Substitutions in an antibody against spore protein SP21

The antibody Fv covered a surface of the bacterial spore protein SP21 made of an exposed strand, acidic at one end and hydrophobic at the other, and neighbouring proline-rich loops. Nothing was tested at the bench, so all structures and binding effects here are computed predictions.

Target: MRYRRLTYTYTVTTSLPPWETFARPSVPPTHAWRPDADVFETREAYTVIVDLAGVTEDEVELLLYPNALVVQGARRPPRQEADGVYHVAGIRYGPFRLEVGFASAVVAERVTAHLERGMLRIELPKVGGAR

Starting antibody: VH: QVQLQQSDAELVKPGASVKISCKASGYQFIISLEHWVKQKPEQGLEWIGYIKTDSGKTKYNEKFKGKATLTADKSSSTAYMQLNSLTSEDSAVYFCKMLRLPYWGQGTTLTVSS VL: DIVMTQSQKFMSTSLGNRVSVTCKASQNVEFFLAWFQQKPGQSPKTLIYSASFRSSGVPDRFTGSGSGTDFTLTINNVQSEDLAEYFCQQTYSYPYTFGGGTKLEIK

The predicted pose of the binder on its target:
Amino acid sequence: MRYRRLTYTYTVTTSLPPWETFARPSVPPTHAWRPDADVFETREAYTVIVDLAGVTEDEVELLLYPNALVVQGARRPPRQEADGVYHVAGIRYGPFRLEVGFASAVVAERVTAHLERGMLRIELPKVGGAR
Amino acid sequence: QVQLQQSDAELVKPGASVKISCKASGYQFIISLEHWVKQKPEQGLEWIGYIKTDSGKTKYNEKFKGKATLTADKSSSTAYMQLNSLTSEDSAVYFCKMLRLPYWGQGTTLTVSS
Amino acid sequence: DIVMTQSQKFMSTSLGNRVSVTCKASQNVEFFLAWFQQKPGQSPKTLIYSASFRSSGVPDRFTGSGSGTDFTLTINNVQSEDLAEYFCQQTYSYPYTFGGGTKLEIK
Repeated sequence: MRYRRLTYTYTVTTSLPPWETFARPSVPPTHAWRPDADVFETREAYTVIVDLAGVTEDEVELLLYPNALVVQGARRPPRQEADGVYHVAGIRYGPFRLEVGFASAVVAERVTAHLERGMLRIELPKVGGAR
Repeated sequence: QVQLQQSDAELVKPGASVKISCKASGYQFIISLEHWVKQKPEQGLEWIGYIKTDSGKTKYNEKFKGKATLTADKSSSTAYMQLNSLTSEDSAVYFCKMLRLPYWGQGTTLTVSS
Repeated sequence: DIVMTQSQKFMSTSLGNRVSVTCKASQNVEFFLAWFQQKPGQSPKTLIYSASFRSSGVPDRFTGSGSGTDFTLTINNVQSEDLAEYFCQQTYSYPYTFGGGTKLEIK
């Protein structure tokens, strides 16, 4: 997939922009959004890194099922002036859920997780992967 | 099957303390916010607070500060709520729950009687 | 504290009908609103979270709608097992507060 650098300039005017229908929705989304994540594997462990920018530690839960890791929570939208309008509303807000399955069993009591600067890093040692 | 299993009903005297447990089964919580709720007959539901199971960090409803103390044991997937200096106003059913899962514990009935 | 008001304490309906349970917040809670069902003698069950998201295993005849201060739980095609009390809860701001509940009776 290609990506491109975008350069833009815009001027805020008194006229209503064409995307006023994209102002913060009055109807919430029907599906949880899926955070971007990397899953890295060695012989000894999995490392899962989840992009949760703007999510605080009391807004995320991490649950380990026998064959899956579930990361879930909600990202709160910023408060805005009631008489304002969004020109672009591209950031996903509201409930999120990510599910990651594993081929190898993990040692649940040794799983660690750390949320720092919006990145959730999870270390999952494998059964039989001594370190 | 996923369940939150709470400890049995308690009958205690005023001034005592009680510790209610809430054990998760069918999964293990690594980072979870275990919430506690009080329900009195005909008085509805009150949020007591939560505990983060990974760090032990707590948040309390101001009404319950000093009354309730939340702790957790991550290795056993068990959260605890201790209620101190019990009075008849503490007689209620107490629930544990997770914020985003559909499951509530079955409830623990506390009766404070002289 | 944010006060959650369920103005209808009791509702009565017939099998197959559509009912709407309302919940009003004293201030904007965006979409951070949950709905719970409590059948007689049972613990609550989460029906709806984030205003409109059905919890796993909840029939699609239950729908949540609204945002901000006004929220509705709609039960289509009411079944006999829907006899319960329904509560809303805001999860926007601490302390998380509940509505007073709405008891639904089936004729």

Residues are numbered sequentially along each chain. At the start, heavy-chain CDR-H1 made backbone hydrogen bonds to target Leu62 and Leu64, while the light chain lay against target Pro28 to His31, Arg76, Pro77 and Pro95. Each variant was compared with its parent, the best design up to that point.

Light-chain Y49S/F53Y, in the framework and CDR-L2, was predicted to leave binding about the same. Ser49 lost the tyrosine's packing on target Pro95, and Tyr53 kept target His31 and Pro95 but not Pro29 or Thr30. Light-chain Ser50 and Ser67 picked up target Pro29 and Pro28, perhaps compensating. The parent stayed.

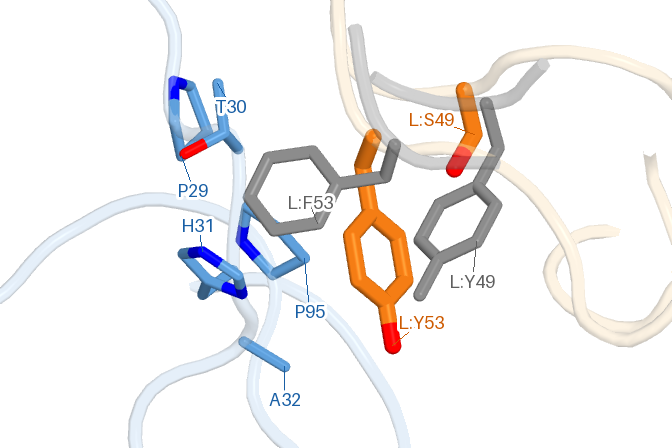
Light-chain Y49S/F53Y near target Pro29 to Ala32 and Pro95, with old side chains gray, new ones orange and target residues blue. Dashes in these pictures mark polar contacts in a single prediction; the text follows the consensus of the predictions, so the two can differ.

Heavy-chain K52N, in CDR-H2, had a neutral predicted effect and was not kept. Lys52 had packed on target Glu57 and hydrogen-bonded to its backbone, whereas the shorter asparagine only grazed Glu57 and Asp58. These lysine contacts apparently counted for little.

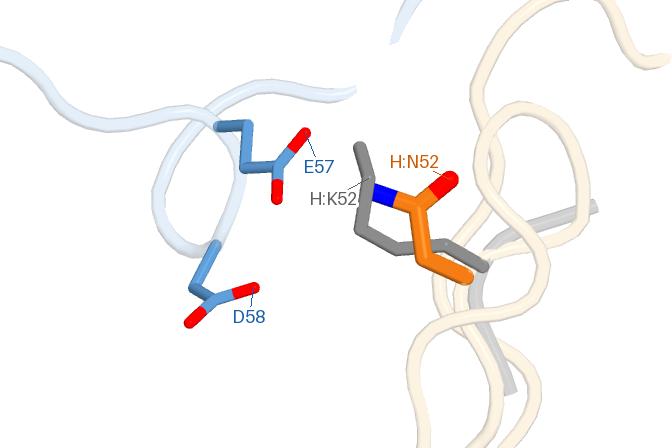
Heavy-chain K52N beside target Glu57 and Asp58.

Light-chain F53K was predicted to diminish binding and was dropped. Phe53 had rested on target Pro29, Thr30, His31 and Pro95, but lysine merely brushed Ala32, and light-chain Tyr49 also lost Pro95. A flexible, charged side chain probably suited this ring-lined patch poorly.

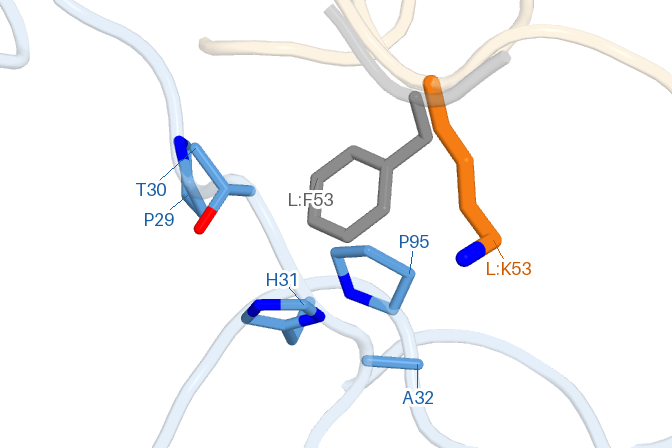
Light-chain F53K with target Pro29 to Ala32 and Pro95.

For light-chain F53V, the predicted effect was positive, and this variant became the parent. Valine kept the packing on target Pro29, Thr30 and His31 while giving up Pro95. A compact nonpolar group may fit the loop more comfortably than a ring, though the contacts alone did not explain the gain.

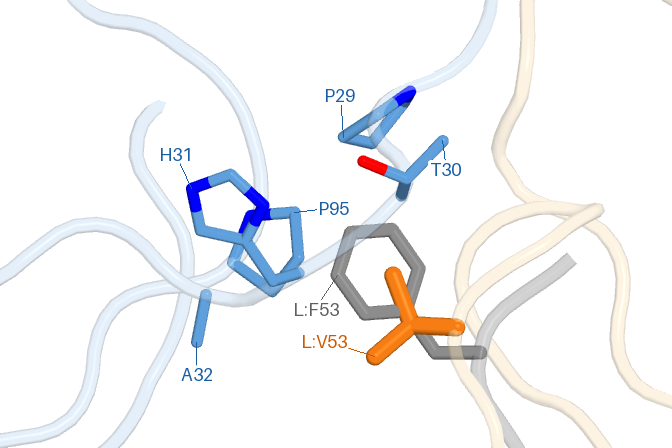
Light-chain F53V with target Pro29 to Ala32 and Pro95.

Heavy-chain K52H made no appreciable difference to predicted binding and was set aside. Histidine packed on target Glu57 in place of the lysine's hydrogen bond to that residue's backbone, seemingly an even trade.

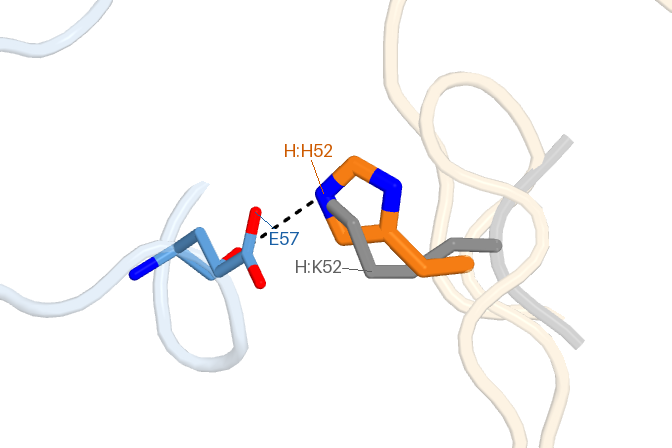
Heavy-chain K52H beside target Glu57.

Heavy-chain Y27N/I31Y, both in CDR-H1, was predicted to diminish binding sharply and was discarded. Tyr31 preserved the isoleucine's contacts with target Leu62 and added Ala113. Asn27, however, lost the aromatic packing on target Leu63 and Tyr65, and heavy-chain Gln28 lost its backbone bond to target Leu64. Removing Tyr27 may have loosened this end of the loop, although neither substitution was tried alone.

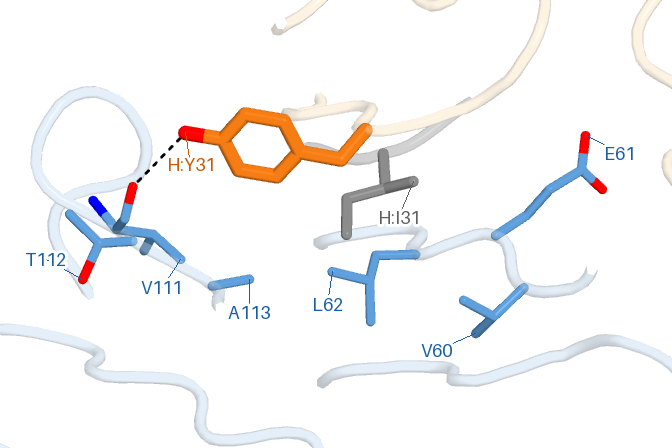
Heavy-chain I31Y among target Val60 to Leu62 and Val111 to Ala113.

Heavy-chain I31M with light-chain S52A was predicted to boost binding, and the pair entered the parent. Met31 kept the backbone bond and packing at target Leu62, and its longer side chain reached Glu57. In CDR-L2, Ala52 exchanged the serine's hydrogen bond to the target Pro29 backbone for packing on Pro28 and Thr30. Either new contact could have helped.

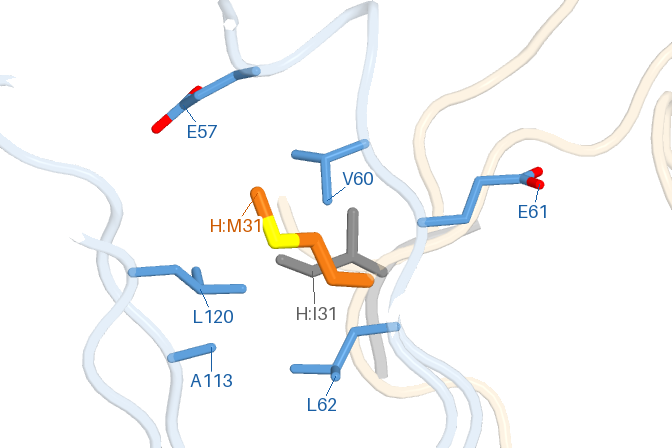
Heavy-chain I31M with target Glu57, Val60 to Leu62, Ala113 and Leu120.

Predicted binding held steady with light-chain A51S/Y96F, which was not retained. Ser51 in CDR-L2 packed on target Pro28 as alanine had. In CDR-L3, Tyr96 had hardly touched target Arg76, so phenylalanine had little to lose by making no lasting contact.

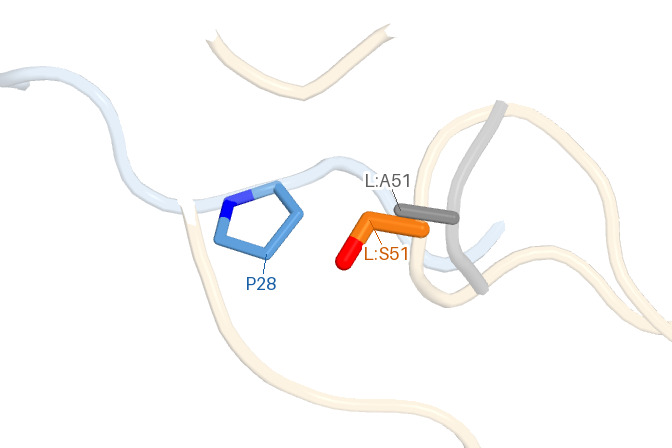
Light-chain A51S beside target Pro28.

Heavy-chain M31I/R100F had essentially no predicted effect, so the parent stood. In CDR-H3, Arg100 had contacted target Gln72 and Gly73. Phe100 spread across those residues, Glu59 to Glu61 and Ala74, and the loop's backbone gained hydrogen bonds to target Glu61. Restoring Ile31 traded target Glu57 for Ala113. The reversion may have cancelled a benefit from the ring, but the two effects could not be separated.

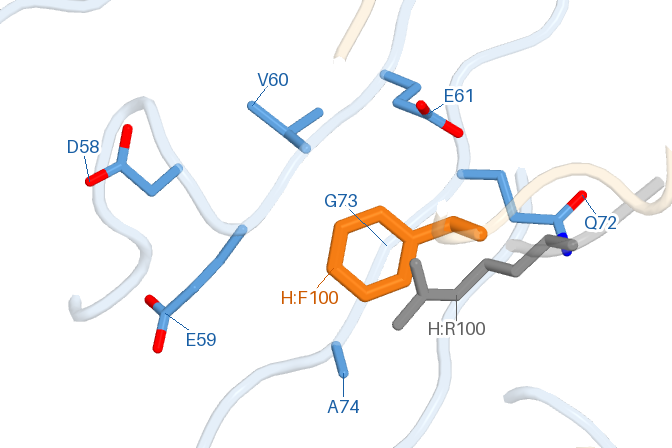
Heavy-chain R100F with target Asp58 to Glu61 and Gln72 to Ala74.

The predicted effect of heavy-chain R100F/L101A was positive, making it the new parent. Phe100 again lay across target Glu59 to Glu61 and Gln72 to Ala74. Ala101 gave up the leucine's packing on target Leu63, while the backbone of heavy-chain residues 99 to 101 bonded to target Glu61, and heavy-chain Tyr103 bonded to target Tyr65. Much of this had appeared in the preceding variant, so the advantage may have depended on pairing the ring with the smaller Ala101, with Met31, or with both.

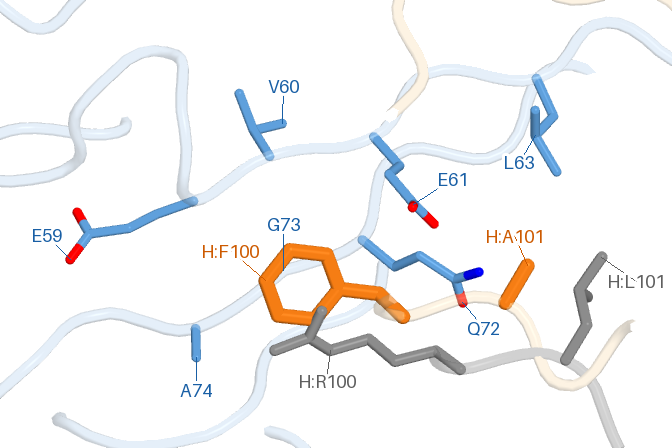
Heavy-chain R100F/L101A with target Glu59 to Glu61, Leu63 and Gln72 to Ala74.

Heavy-chain K52H, made on this parent, again left predicted binding much as it was and was not adopted. This time histidine reproduced both the lysine's packing on target Glu57 and its hydrogen bond to the backbone, suggesting that the position did not need a full positive charge.

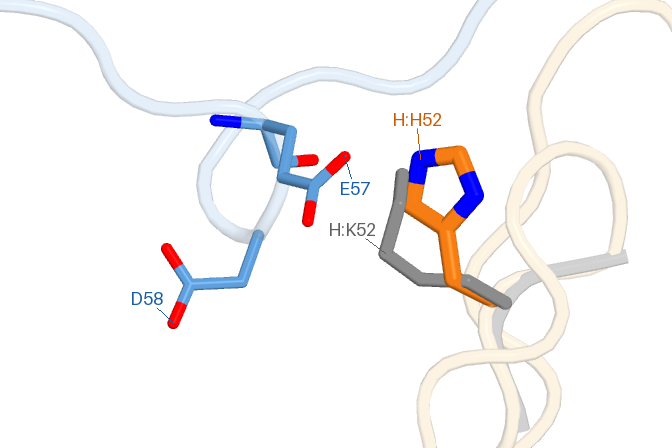
Heavy-chain K52H beside target Glu57 and Asp58.

Heavy-chain Q28T with light-chain Y92D was neutral for predicted binding, and neither was carried forward. Thr28 matched glutamine's backbone bond to target Leu64 and packing on Ala108. Asp92 in CDR-L3 kept its backbone bond to target Arg76 and added salt bridges to Arg76 and Arg79. Exposed charge pairs often barely repay the cost of shedding water, which may have applied here.

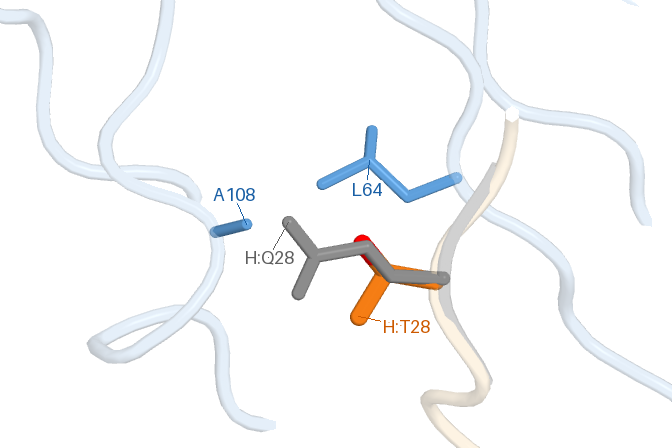
Heavy-chain Q28T with target Leu64 and Ala108.

With heavy-chain Q28E/F29L, predicted binding scarcely moved and the parent remained. Glu28 retained the contacts with target Leu64 and Ala108, as expected for a backbone bond and a side chain shaped like glutamine. Leu29, like phenylalanine before it, only skimmed target Leu62 and Leu63.

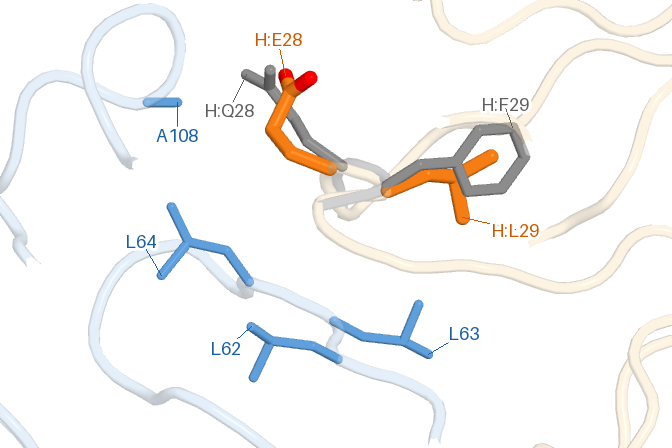
Heavy-chain Q28E/F29L with target Leu62 to Leu64 and Ala108.

Light-chain Y49K produced no clear predicted change and was left out. Lysine abandoned the tyrosine's packing on target Pro95 and sat loosely near Gln72. Light-chain Val53 took up contact with Pro95, which may have made the ring dispensable.

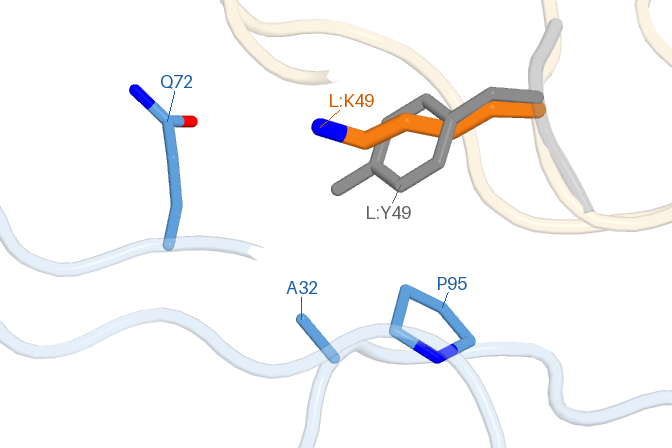
Light-chain Y49K with target Ala32, Gln72 and Pro95.

Heavy-chain G26W/F100S had a negative predicted effect and was rejected. Trp26 in CDR-H1, like glycine, made only glancing contact with target Tyr65 and Pro66. Ser100 hydrogen-bonded to target Glu61 but lost the ring's broad packing, and heavy-chain Leu99 and Ala101 lost their backbone bonds to that glutamate. The serine was the likelier cause, though it was not tried alone.

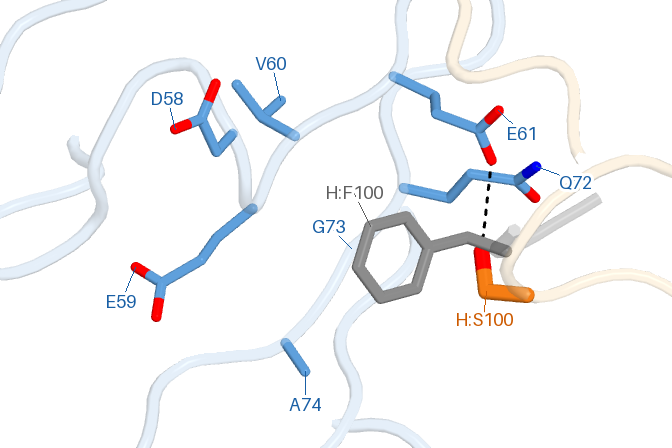
Heavy-chain F100S with target Asp58 to Glu61 and Gln72 to Ala74.

Heavy-chain Q28N with light-chain A52D was predicted to diminish binding, leaving the parent in place. Asn28 held the backbone bond to target Leu64 but no longer packed on Ala108. Ala52 lay only lightly against target Pro28 to Thr30 in this parent, and aspartate kept just a faint touch on Thr30, while light-chain Ser67 lost its bond to the target Ser26 backbone. Lost packing, a charge beside the prolines, or both could have been responsible.

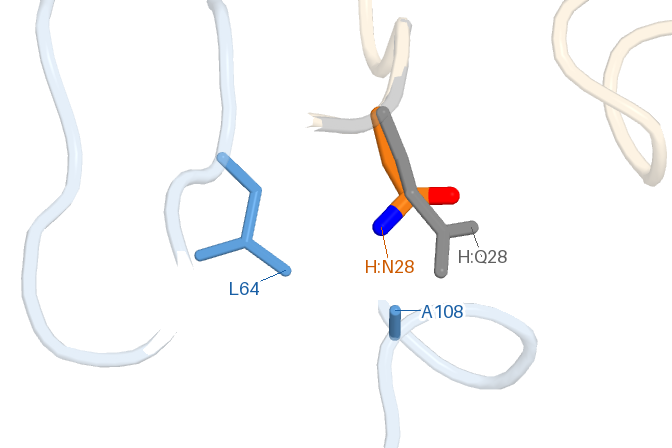
Heavy-chain Q28N with target Leu64 and Ala108.

The best design combined heavy-chain I31M/R100F/L101A with light-chain S52A/F53V. It was predicted to bind far better than the starting antibody, with a confidently modelled interface.

Final antibody: VH: QVQLQQSDAELVKPGASVKISCKASGYQFIMSLEHWVKQKPEQGLEWIGYIKTDSGKTKYNEKFKGKATLTADKSSSTAYMQLNSLTSEDSAVYFCKMLFAPYWGQGTTLTVSS VL: DIVMTQSQKFMSTSLGNRVSVTCKASQNVEFFLAWFQQKPGQSPKTLIYSAAVRSSGVPDRFTGSGSGTDFTLTINNVQSEDLAEYFCQQTYSYPYTFGGGTKLEIK

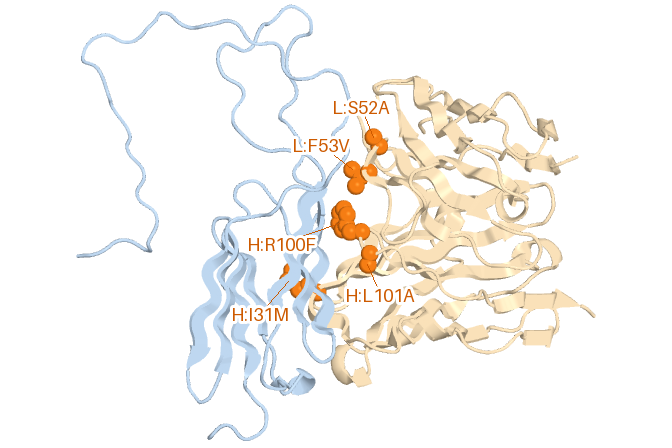
The final complex, with the target pale blue, the antibody pale orange and side chains that differ from the start as orange spheres.

The predictions favored a heavy chain that paired its backbone with target Leu62 and Leu64 through positions 28, 30 and 31, supported by aromatic Tyr27 on target Leu63 and Tyr65 and by hydrophobic Ile30 and Met31. At heavy-chain 28, glutamine, glutamate and threonine all reached target Ala108. In CDR-H3 they favored phenylalanine at 100 together with a small residue at 101, with the loop's backbone bonded to target Glu61. On the light chain, Phe31 and Phe32 covered target Pro77 throughout, and compact nonpolar residues at 52 and 53 suited the target's Pro28 to His31 loop.

The predictions argued against lysine at light-chain 53 and, less certainly because the substitutions came in pairs, against small polar residues at heavy-chain 27 or 100, asparagine at heavy-chain 28 and aspartate at light-chain 52. Heavy-chain 52 and light-chain 49 tolerated change, and added salt bridges to the target's arginines brought no predicted gain.